Engineer: How does a binder grip a surface where hydrophobic side chains and exposed strand backbone lie among glutamates, which are costly to pull out of water? That is the problem at this site on a DUF4926 domain-containing protein from Cyanobacteriota.

The target sequence is: MSQPELFDIIELLVDLPNYHLRAGSQGAIVECFAEGEYEVEFANEEGETLELCTLSSEAFLVVWKASTKSWLSVSERLGAVLSRLSEERQQEVLEFARSVYSPEKSG

The starting minibinder, 84 residues long, is: SPELRKRILRLYPGIPKGFAKDVISEFFPEISDEEYKNLSDEEKADLLVEIMRNEELREEYIKKHPRLRQSVEKVAEEIEEILQ

Analyst: The structures here are computed, not measured, so read every effect on binding as a prediction drawn from them. At the start, binder Pro16 rests on target Phe7, Ala28 and Val30, while the backbone of binder Gly18 and Phe19 hydrogen-bonds to target Glu41. Binder Arg67 and Leu68, in a loop, meet the target's strands, and the following helix 6 covers target Leu6 and Phe7. Each round mutates the incumbent, the best design so far.

Engineer: What does Leu4Ile/Leu68Tyr have to be compared with, then? Take the opening round first, Tyr36Phe/Lys74Tyr.

Analyst: Predicted binding is greatly reduced, so the starting design stays. Binder Tyr36 only grazes target Glu46, whereas Lys74 lies against target Leu6 and Phe7. The mutant cannot be placed reliably on the target. A rigid ring may fit there less well than lysine's flexible chain, but either mutation could be responsible.

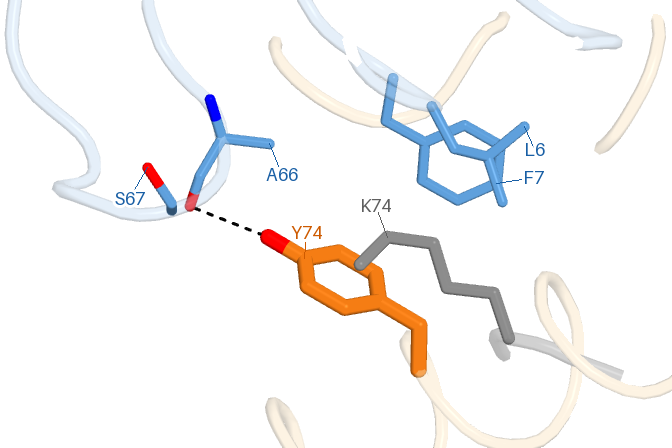
Lys74Tyr near target Leu6 and Phe7, with the old side chain gray, the new one orange and target residues blue. These views use one predicted model apiece and draw its polar contacts as dashes; some don't hold up in repeat predictions, and the text doesn't count them.

Engineer: And Leu4Ile/Leu68Tyr, in helix 1 and the loop before helix 6?

Analyst: This design is far more likely to bind, by the model, and becomes the incumbent. Binder Leu68 touches only target Val30. Tyrosine keeps that contact, reaches target Leu52 and hydrogen-bonds to target Glu41, while binder Arg67 also settles against Leu52. A ring tipped with a hydroxyl suits hydrophobic groups beside a carboxylate. Position 4 makes no lasting contact either way, so tyrosine is the likelier cause, though it isn't tested alone.

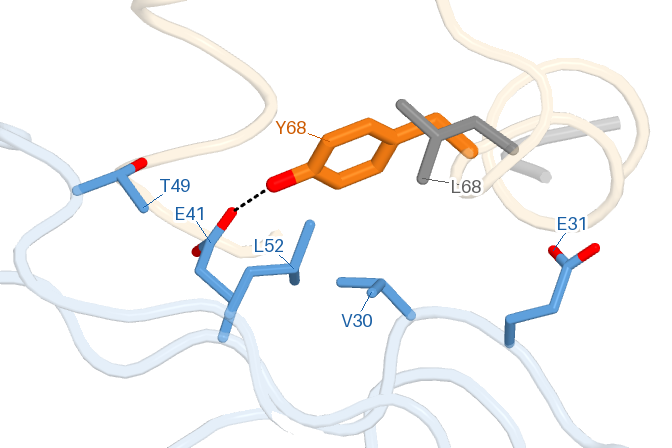
Leu68Tyr with target Val30, Glu41 and Leu52.

Engineer: What about the two loop mutations Ile15Leu/Arg67Gly?

Analyst: They sharply reduce predicted binding. Binder Arg67 forms a salt bridge with target Glu39, and both touches target Leu52 and hydrogen-bonds to its backbone. Glycine merely brushes target Val30 and Glu31. Binder Leu15 sits more fully on target Phe7 than isoleucine does, and binder Pro13 and Lys17 gain contacts, but these apparently cannot make up for the arginine.

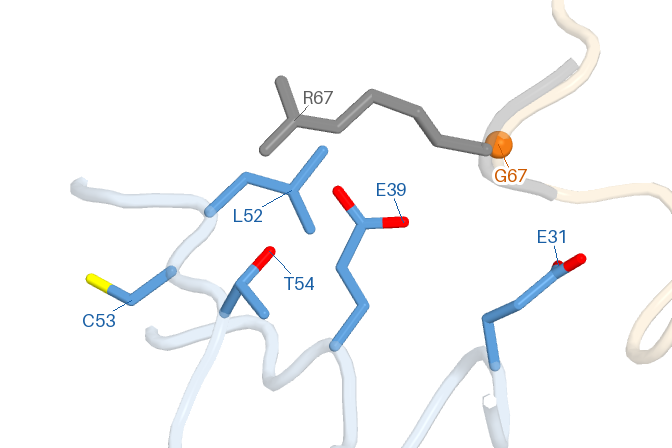
Arg67Gly with target Glu39, Leu52 and Thr54.

Engineer: How does Phe19Leu/Glu59Lys fare, in helices 2 and 5?

Analyst: Predicted binding is improved, and both mutations are carried forward. Binder residue 19 keeps its backbone hydrogen bond to target Glu41, and residue 59 has no stable contact before or after, so the contacts don't explain the gain. Trading a negative charge for a positive one might suit this acidic target from a distance.

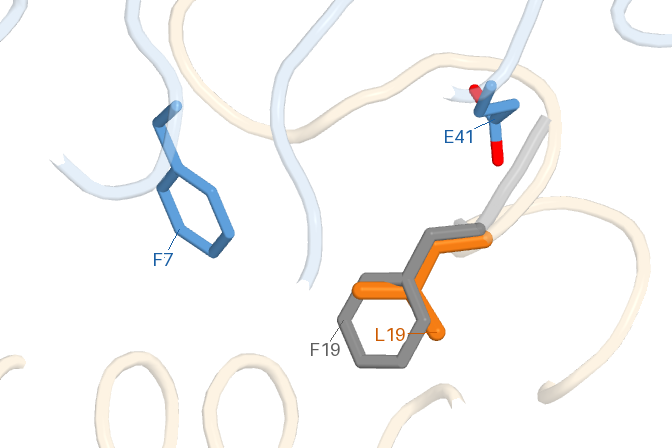
Phe19Leu with target Phe7 and Glu41.

Engineer: What happens with Gly18Arg/Tyr68Thr?

Analyst: The model makes binding much less likely and finds no convincing complex. Binder Gly18 brings its backbone up to target Glu41, where a long side chain may not fit. Threonine is also probably too short to reproduce Tyr68's contacts with target Val30, Leu52 and Glu41.

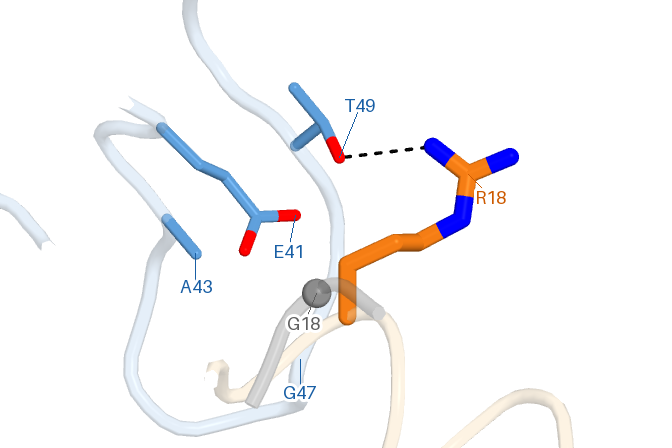
Gly18Arg with target Glu41, Ala43 and Gly47.

Engineer: And Tyr36Leu/Lys37Thr, in helix 3?

Analyst: Predicted binding is heavily reduced. Binder residue 36 loses its faint touch on target Glu46, while threonine at 37 still leans on that glutamate as lysine does. Binder Leu11 and Ile15 even gain contacts, so the interface offers no clear explanation. Losing a positive charge near an acidic loop, or disturbing the binder's own fold, might matter.

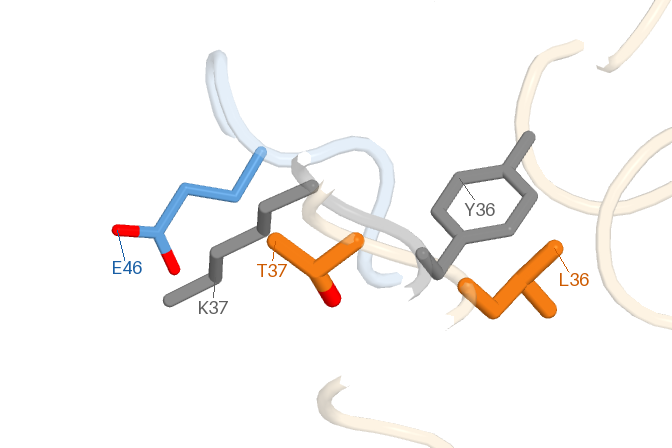
Tyr36Leu/Lys37Thr beside target Glu46.

Engineer: What does Tyr68Leu/Lys74Glu do?

Analyst: It leaves the design far less likely to bind, by the model, with no dependable bound arrangement. Leucine cannot supply Tyr68's hydrogen bond to target Glu41. Glutamate replaces the lysine lying over target Leu6 and Phe7 and brings negative charge toward an acidic partner. Both plausibly hurt.

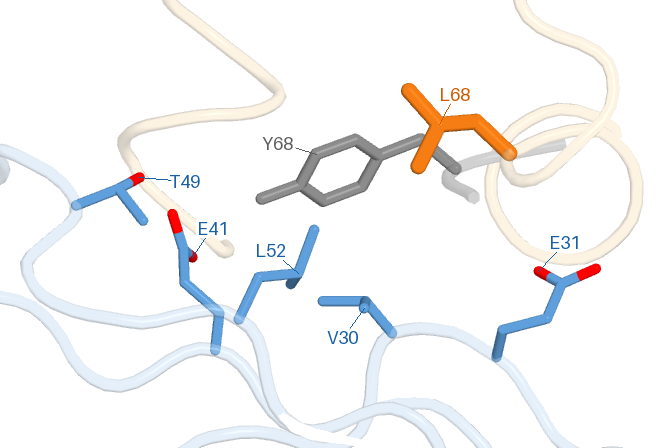
Tyr68Leu with target Val30, Glu41 and Leu52.

Engineer: How about Gly18Lys/Lys74Tyr?

Analyst: Predicted binding falls steeply, and the binder's placement becomes uncertain. Lysine could crowd the backbone approach of position 18 to target Glu41, and tyrosine could fit poorly on target Leu6 and Phe7. Lys74Tyr has now appeared in two losing pairs, which is suggestive but doesn't isolate it.

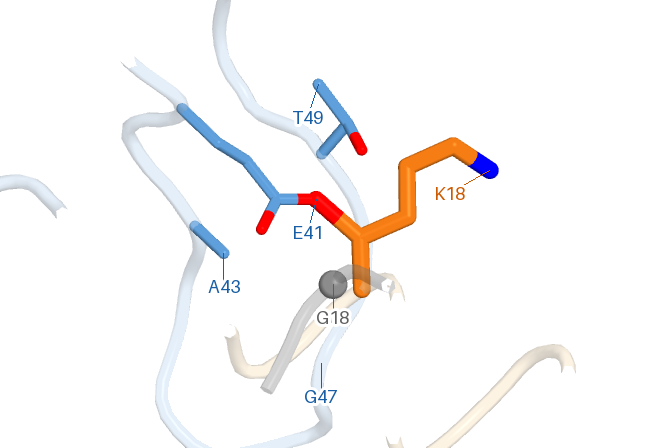
Gly18Lys with target Glu41, Ala43 and Thr49.

Engineer: And Lys37Arg/Ser71Glu, in helices 3 and 6?

Analyst: Binding is much less likely in the model, which settles on no clear complex. Arginine keeps the charge of binder Lys37 beside target Glu46, so suspicion falls more on position 71. That small serine tucks against target Phe7 and hydrogen-bonds to the backbone of target Val30. Glutamate is larger and charged, and lacks serine's hydroxyl donor.

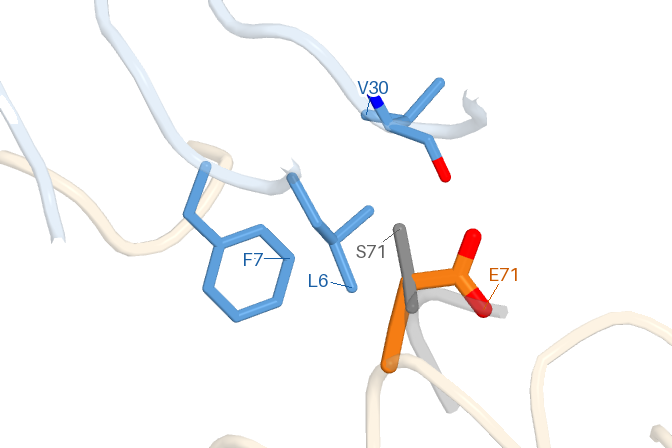
Ser71Glu with target Leu6, Phe7 and Val30.

Engineer: What comes of Arg69His/Gln70Met, in helix 6?

Analyst: A large reduction in predicted binding, without a trustworthy structure to inspect. In the incumbent, both binder residues make backbone hydrogen bonds to target Glu31. Gln70 also uses its side chain to bond to Glu31 and the backbone of target Cys32, while touching target Leu6. Methionine has a similar size but no amide, so it probably forfeits those side-chain bonds. Histidine's share is unknown.

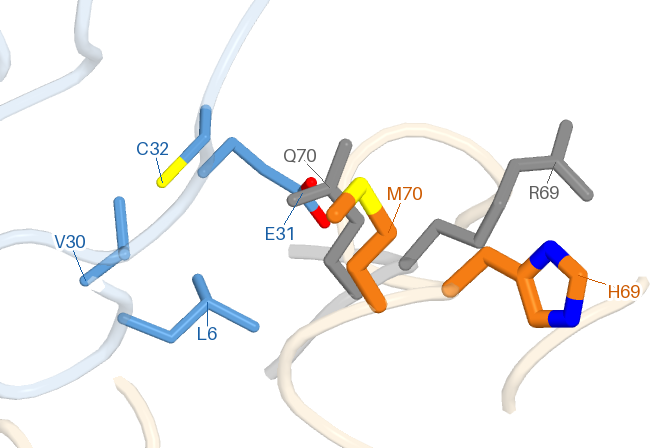
Arg69His/Gln70Met with target Leu6, Glu31 and Cys32.

Engineer: Where does Leu19Ile/Tyr68Gln land?

Analyst: Far below the incumbent in predicted binding, and no reliable docking emerges. Glutamine can form hydrogen bonds but lacks the ring that binder Tyr68 lays on target Val30 and Leu52. Isoleucine branches next to the backbone, which might disturb the bond from binder position 19 to target Glu41.

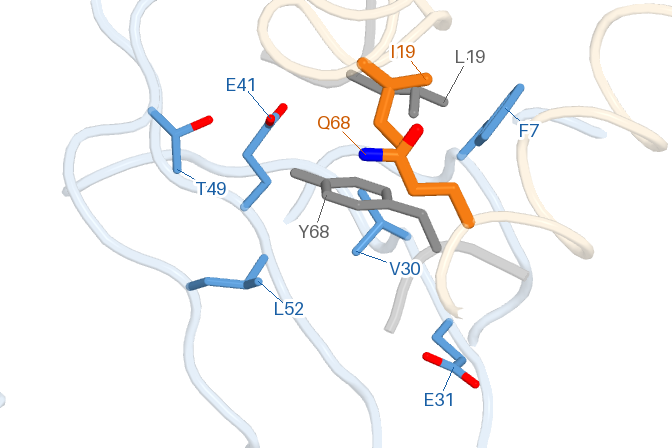
Leu19Ile/Tyr68Gln with target Phe7, Val30, Glu41 and Leu52.

Engineer: What about Lys17Phe by itself, in helix 2?

Analyst: That alone makes binding far less likely, by the model. Binder Lys17 rests against target Glu45, in a glutamate-rich loop. The mutant has no well-defined position on the target, but a flexible, positive side chain plausibly suits that loop better than a hydrophobic ring.

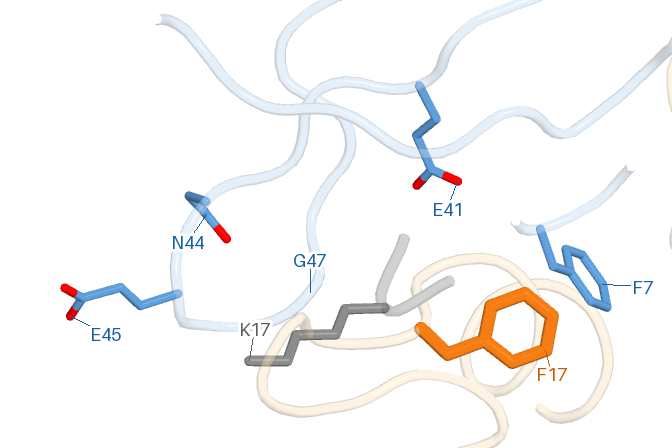
Lys17Phe with target Glu41, Asn44 and Glu45.

Engineer: And Gly14Met, at the end of helix 1?

Analyst: Predicted binding is improved, making this the incumbent. Binder Gly14 only skims target Phe7 and Trp64, whereas methionine reaches target Ala66 and Lys69. Its flexible nonpolar chain seems to extend the interface over alanine's methyl group and lysine's hydrocarbon stem. Binder Tyr68 also gains packing against target Glu41.

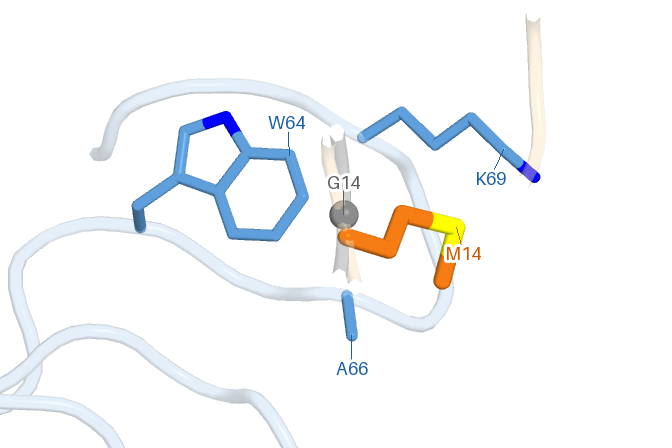
Gly14Met with target Trp64, Ala66 and Lys69.

Engineer: What does Asp22Asn do in helix 2?

Analyst: Predicted binding is essentially unchanged, so it isn't kept. Binder Asp22 has no persistent contact, and asparagine adds a hydrogen bond to target Thr49. That bond may do little more than replace one with water.

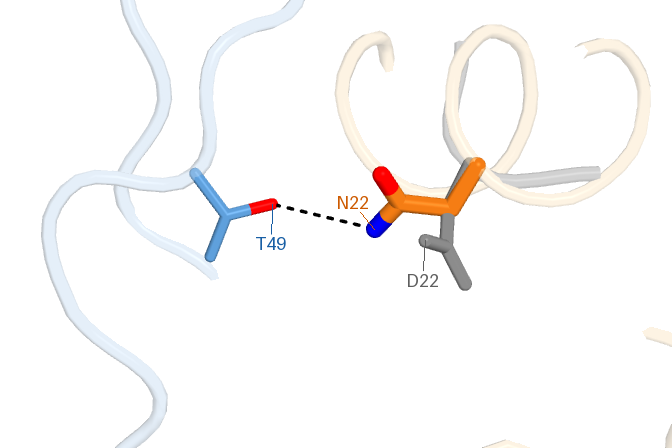
Asp22Asn beside target Thr49.

Engineer: How does Arg67Phe/Tyr68Met compare?

Analyst: It is much less likely to bind, by the model. Binder Phe67 lies against target Phe33 and Glu39, but loses arginine's salt bridge and its bond to the backbone of target Leu52. Binder Met68 still covers target Val30 and Leu52, without bonding to Glu41. Packing alone appears insufficient for this loop.

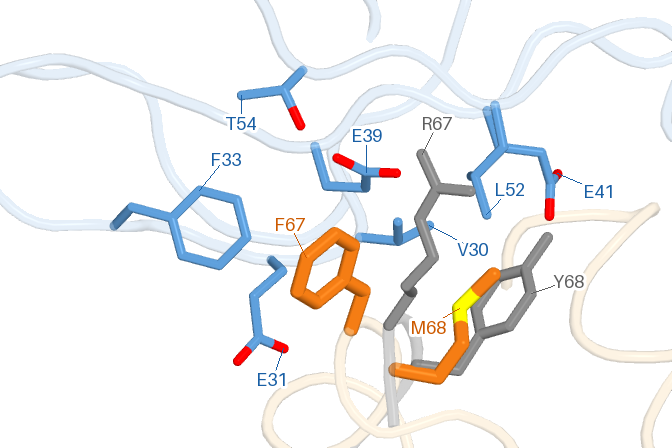
Arg67Phe/Tyr68Met with target Phe33, Glu39, Glu41 and Leu52.

Engineer: And Asp33Ser/Lys44Arg, in helices 3 and 4?

Analyst: Predicted binding stays about level, and the incumbent remains. Serine removes the negative charge of binder Asp33 from near target Glu48 and makes no regular contact itself. Binder residue 44 stays off the interface. That repulsion seems to cost little.

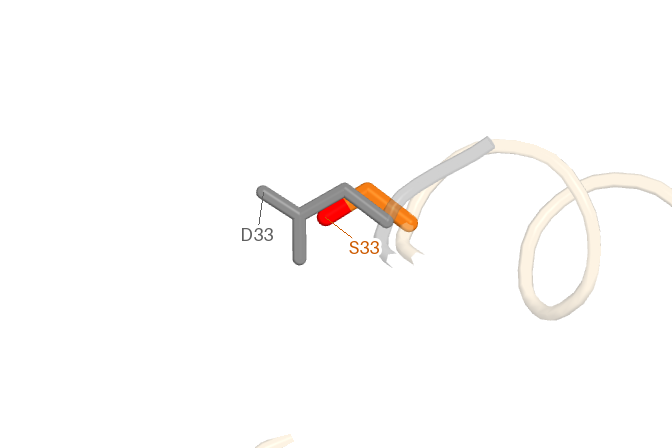
Asp33Ser, with no target residue near enough to draw.

Engineer: What about Glu77Lys, further along helix 6?

Analyst: The design is about as likely to bind as before, by the model, and isn't adopted. Neither side chain engages the target consistently, so extra positive charge is not automatically useful.

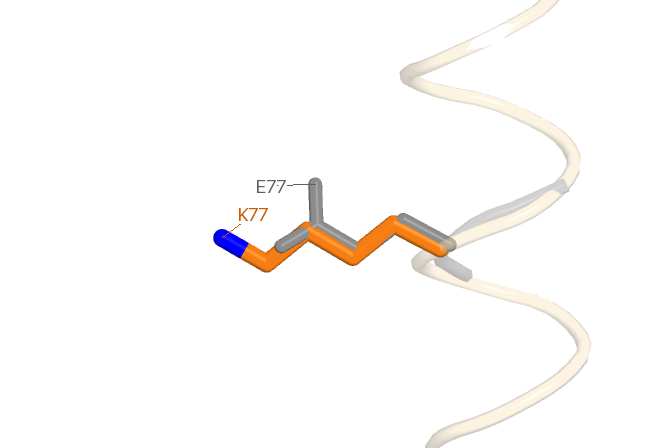
Glu77Lys, with no target residue within drawing range.

Engineer: And Arg5Gln, in helix 1?

Analyst: Predicted binding is effectively unchanged, and arginine stays. Neither residue holds a target contact, which fits the indifference to losing this charge.

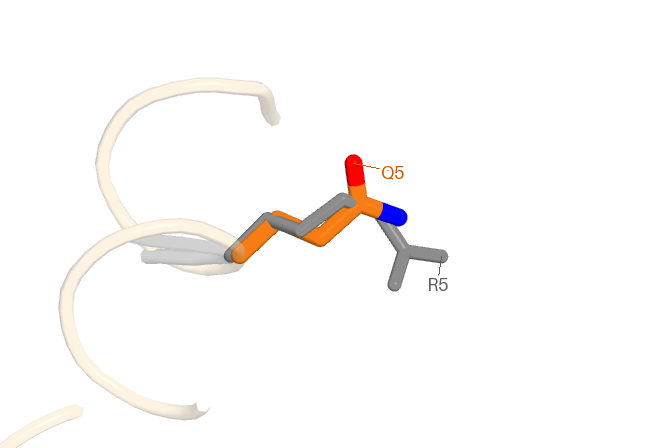
Arg5Gln, with no target residue close enough to show.

Engineer: What happens with Met14Leu/Tyr68Arg?

Analyst: Predicted binding is greatly reduced. Binder Leu14 keeps target Lys69 and trades Ala66 for Trp64. Binder Arg68 forms a salt bridge with target Glu41 but gives up the packing on target Val30 and Leu52. Although binder Leu19 gains target Phe7, binder Lys21 loses target Gly47, and binder Arg67 and Arg69 lose hydrogen bonds to target Leu52 and Glu31. The new charge pair apparently cannot offset that wider disruption.

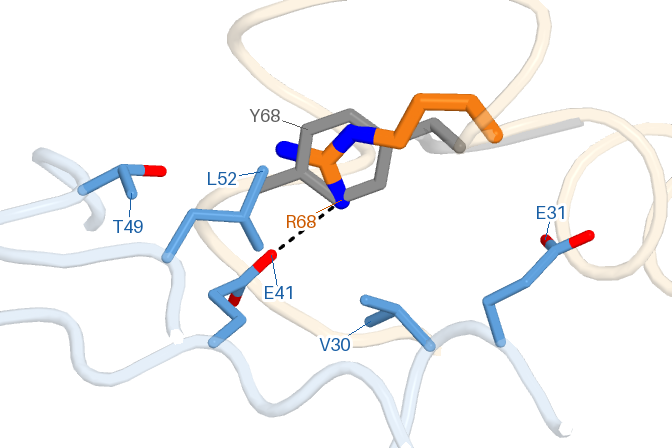
Tyr68Arg with target Val30, Glu41 and Leu52.

Engineer: Which design is best overall?

Analyst: The one carrying Leu4Ile/Gly14Met/Phe19Leu/Glu59Lys/Leu68Tyr. By the model, it is far more likely to bind than the start, and its interface is predicted with confidence.

Its sequence is: SPEIRKRILRLYPMIPKGLAKDVISEFFPEISDEEYKNLSDEEKADLLVEIMRNEELRKEYIKKHPRYRQSVEKVAEEIEEILQ

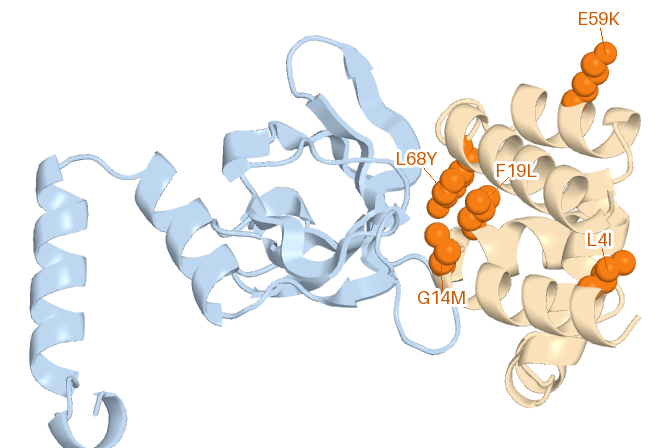
The whole final complex, with the target pale blue, the binder pale orange and side chains that differ from the start as orange spheres.

Engineer: So what does this target want from a binder?

Analyst: The predictions favor covering its hydrophobic patches while giving nearby glutamates and backbone groups polar partners. Binder Tyr68 does both, across target Val30, Leu52 and Glu41, and binder Arg67 pairs with target Glu39. In helix 6, they favor an amide at 70, a small hydroxyl at 71 and lysine at 74, though that evidence comes from paired mutations. Binder Pro16 and Val75 cover target Phe7 but are never varied.

Around the start of helix 2, they favor a flexible nonpolar methionine at 14, lysine over phenylalanine at 17, and probably glycine at 18 and leucine at 19, where the backbone meets target Glu41. They argue against enlarging binder residues 18 or 71, stripping the polar groups from 67, 68 or 70, or exchanging the ring at 68 for charge alone. Binder Tyr36 and Lys37 also seem best retained, while charge changes away from the interface mostly leave predicted binding where it is.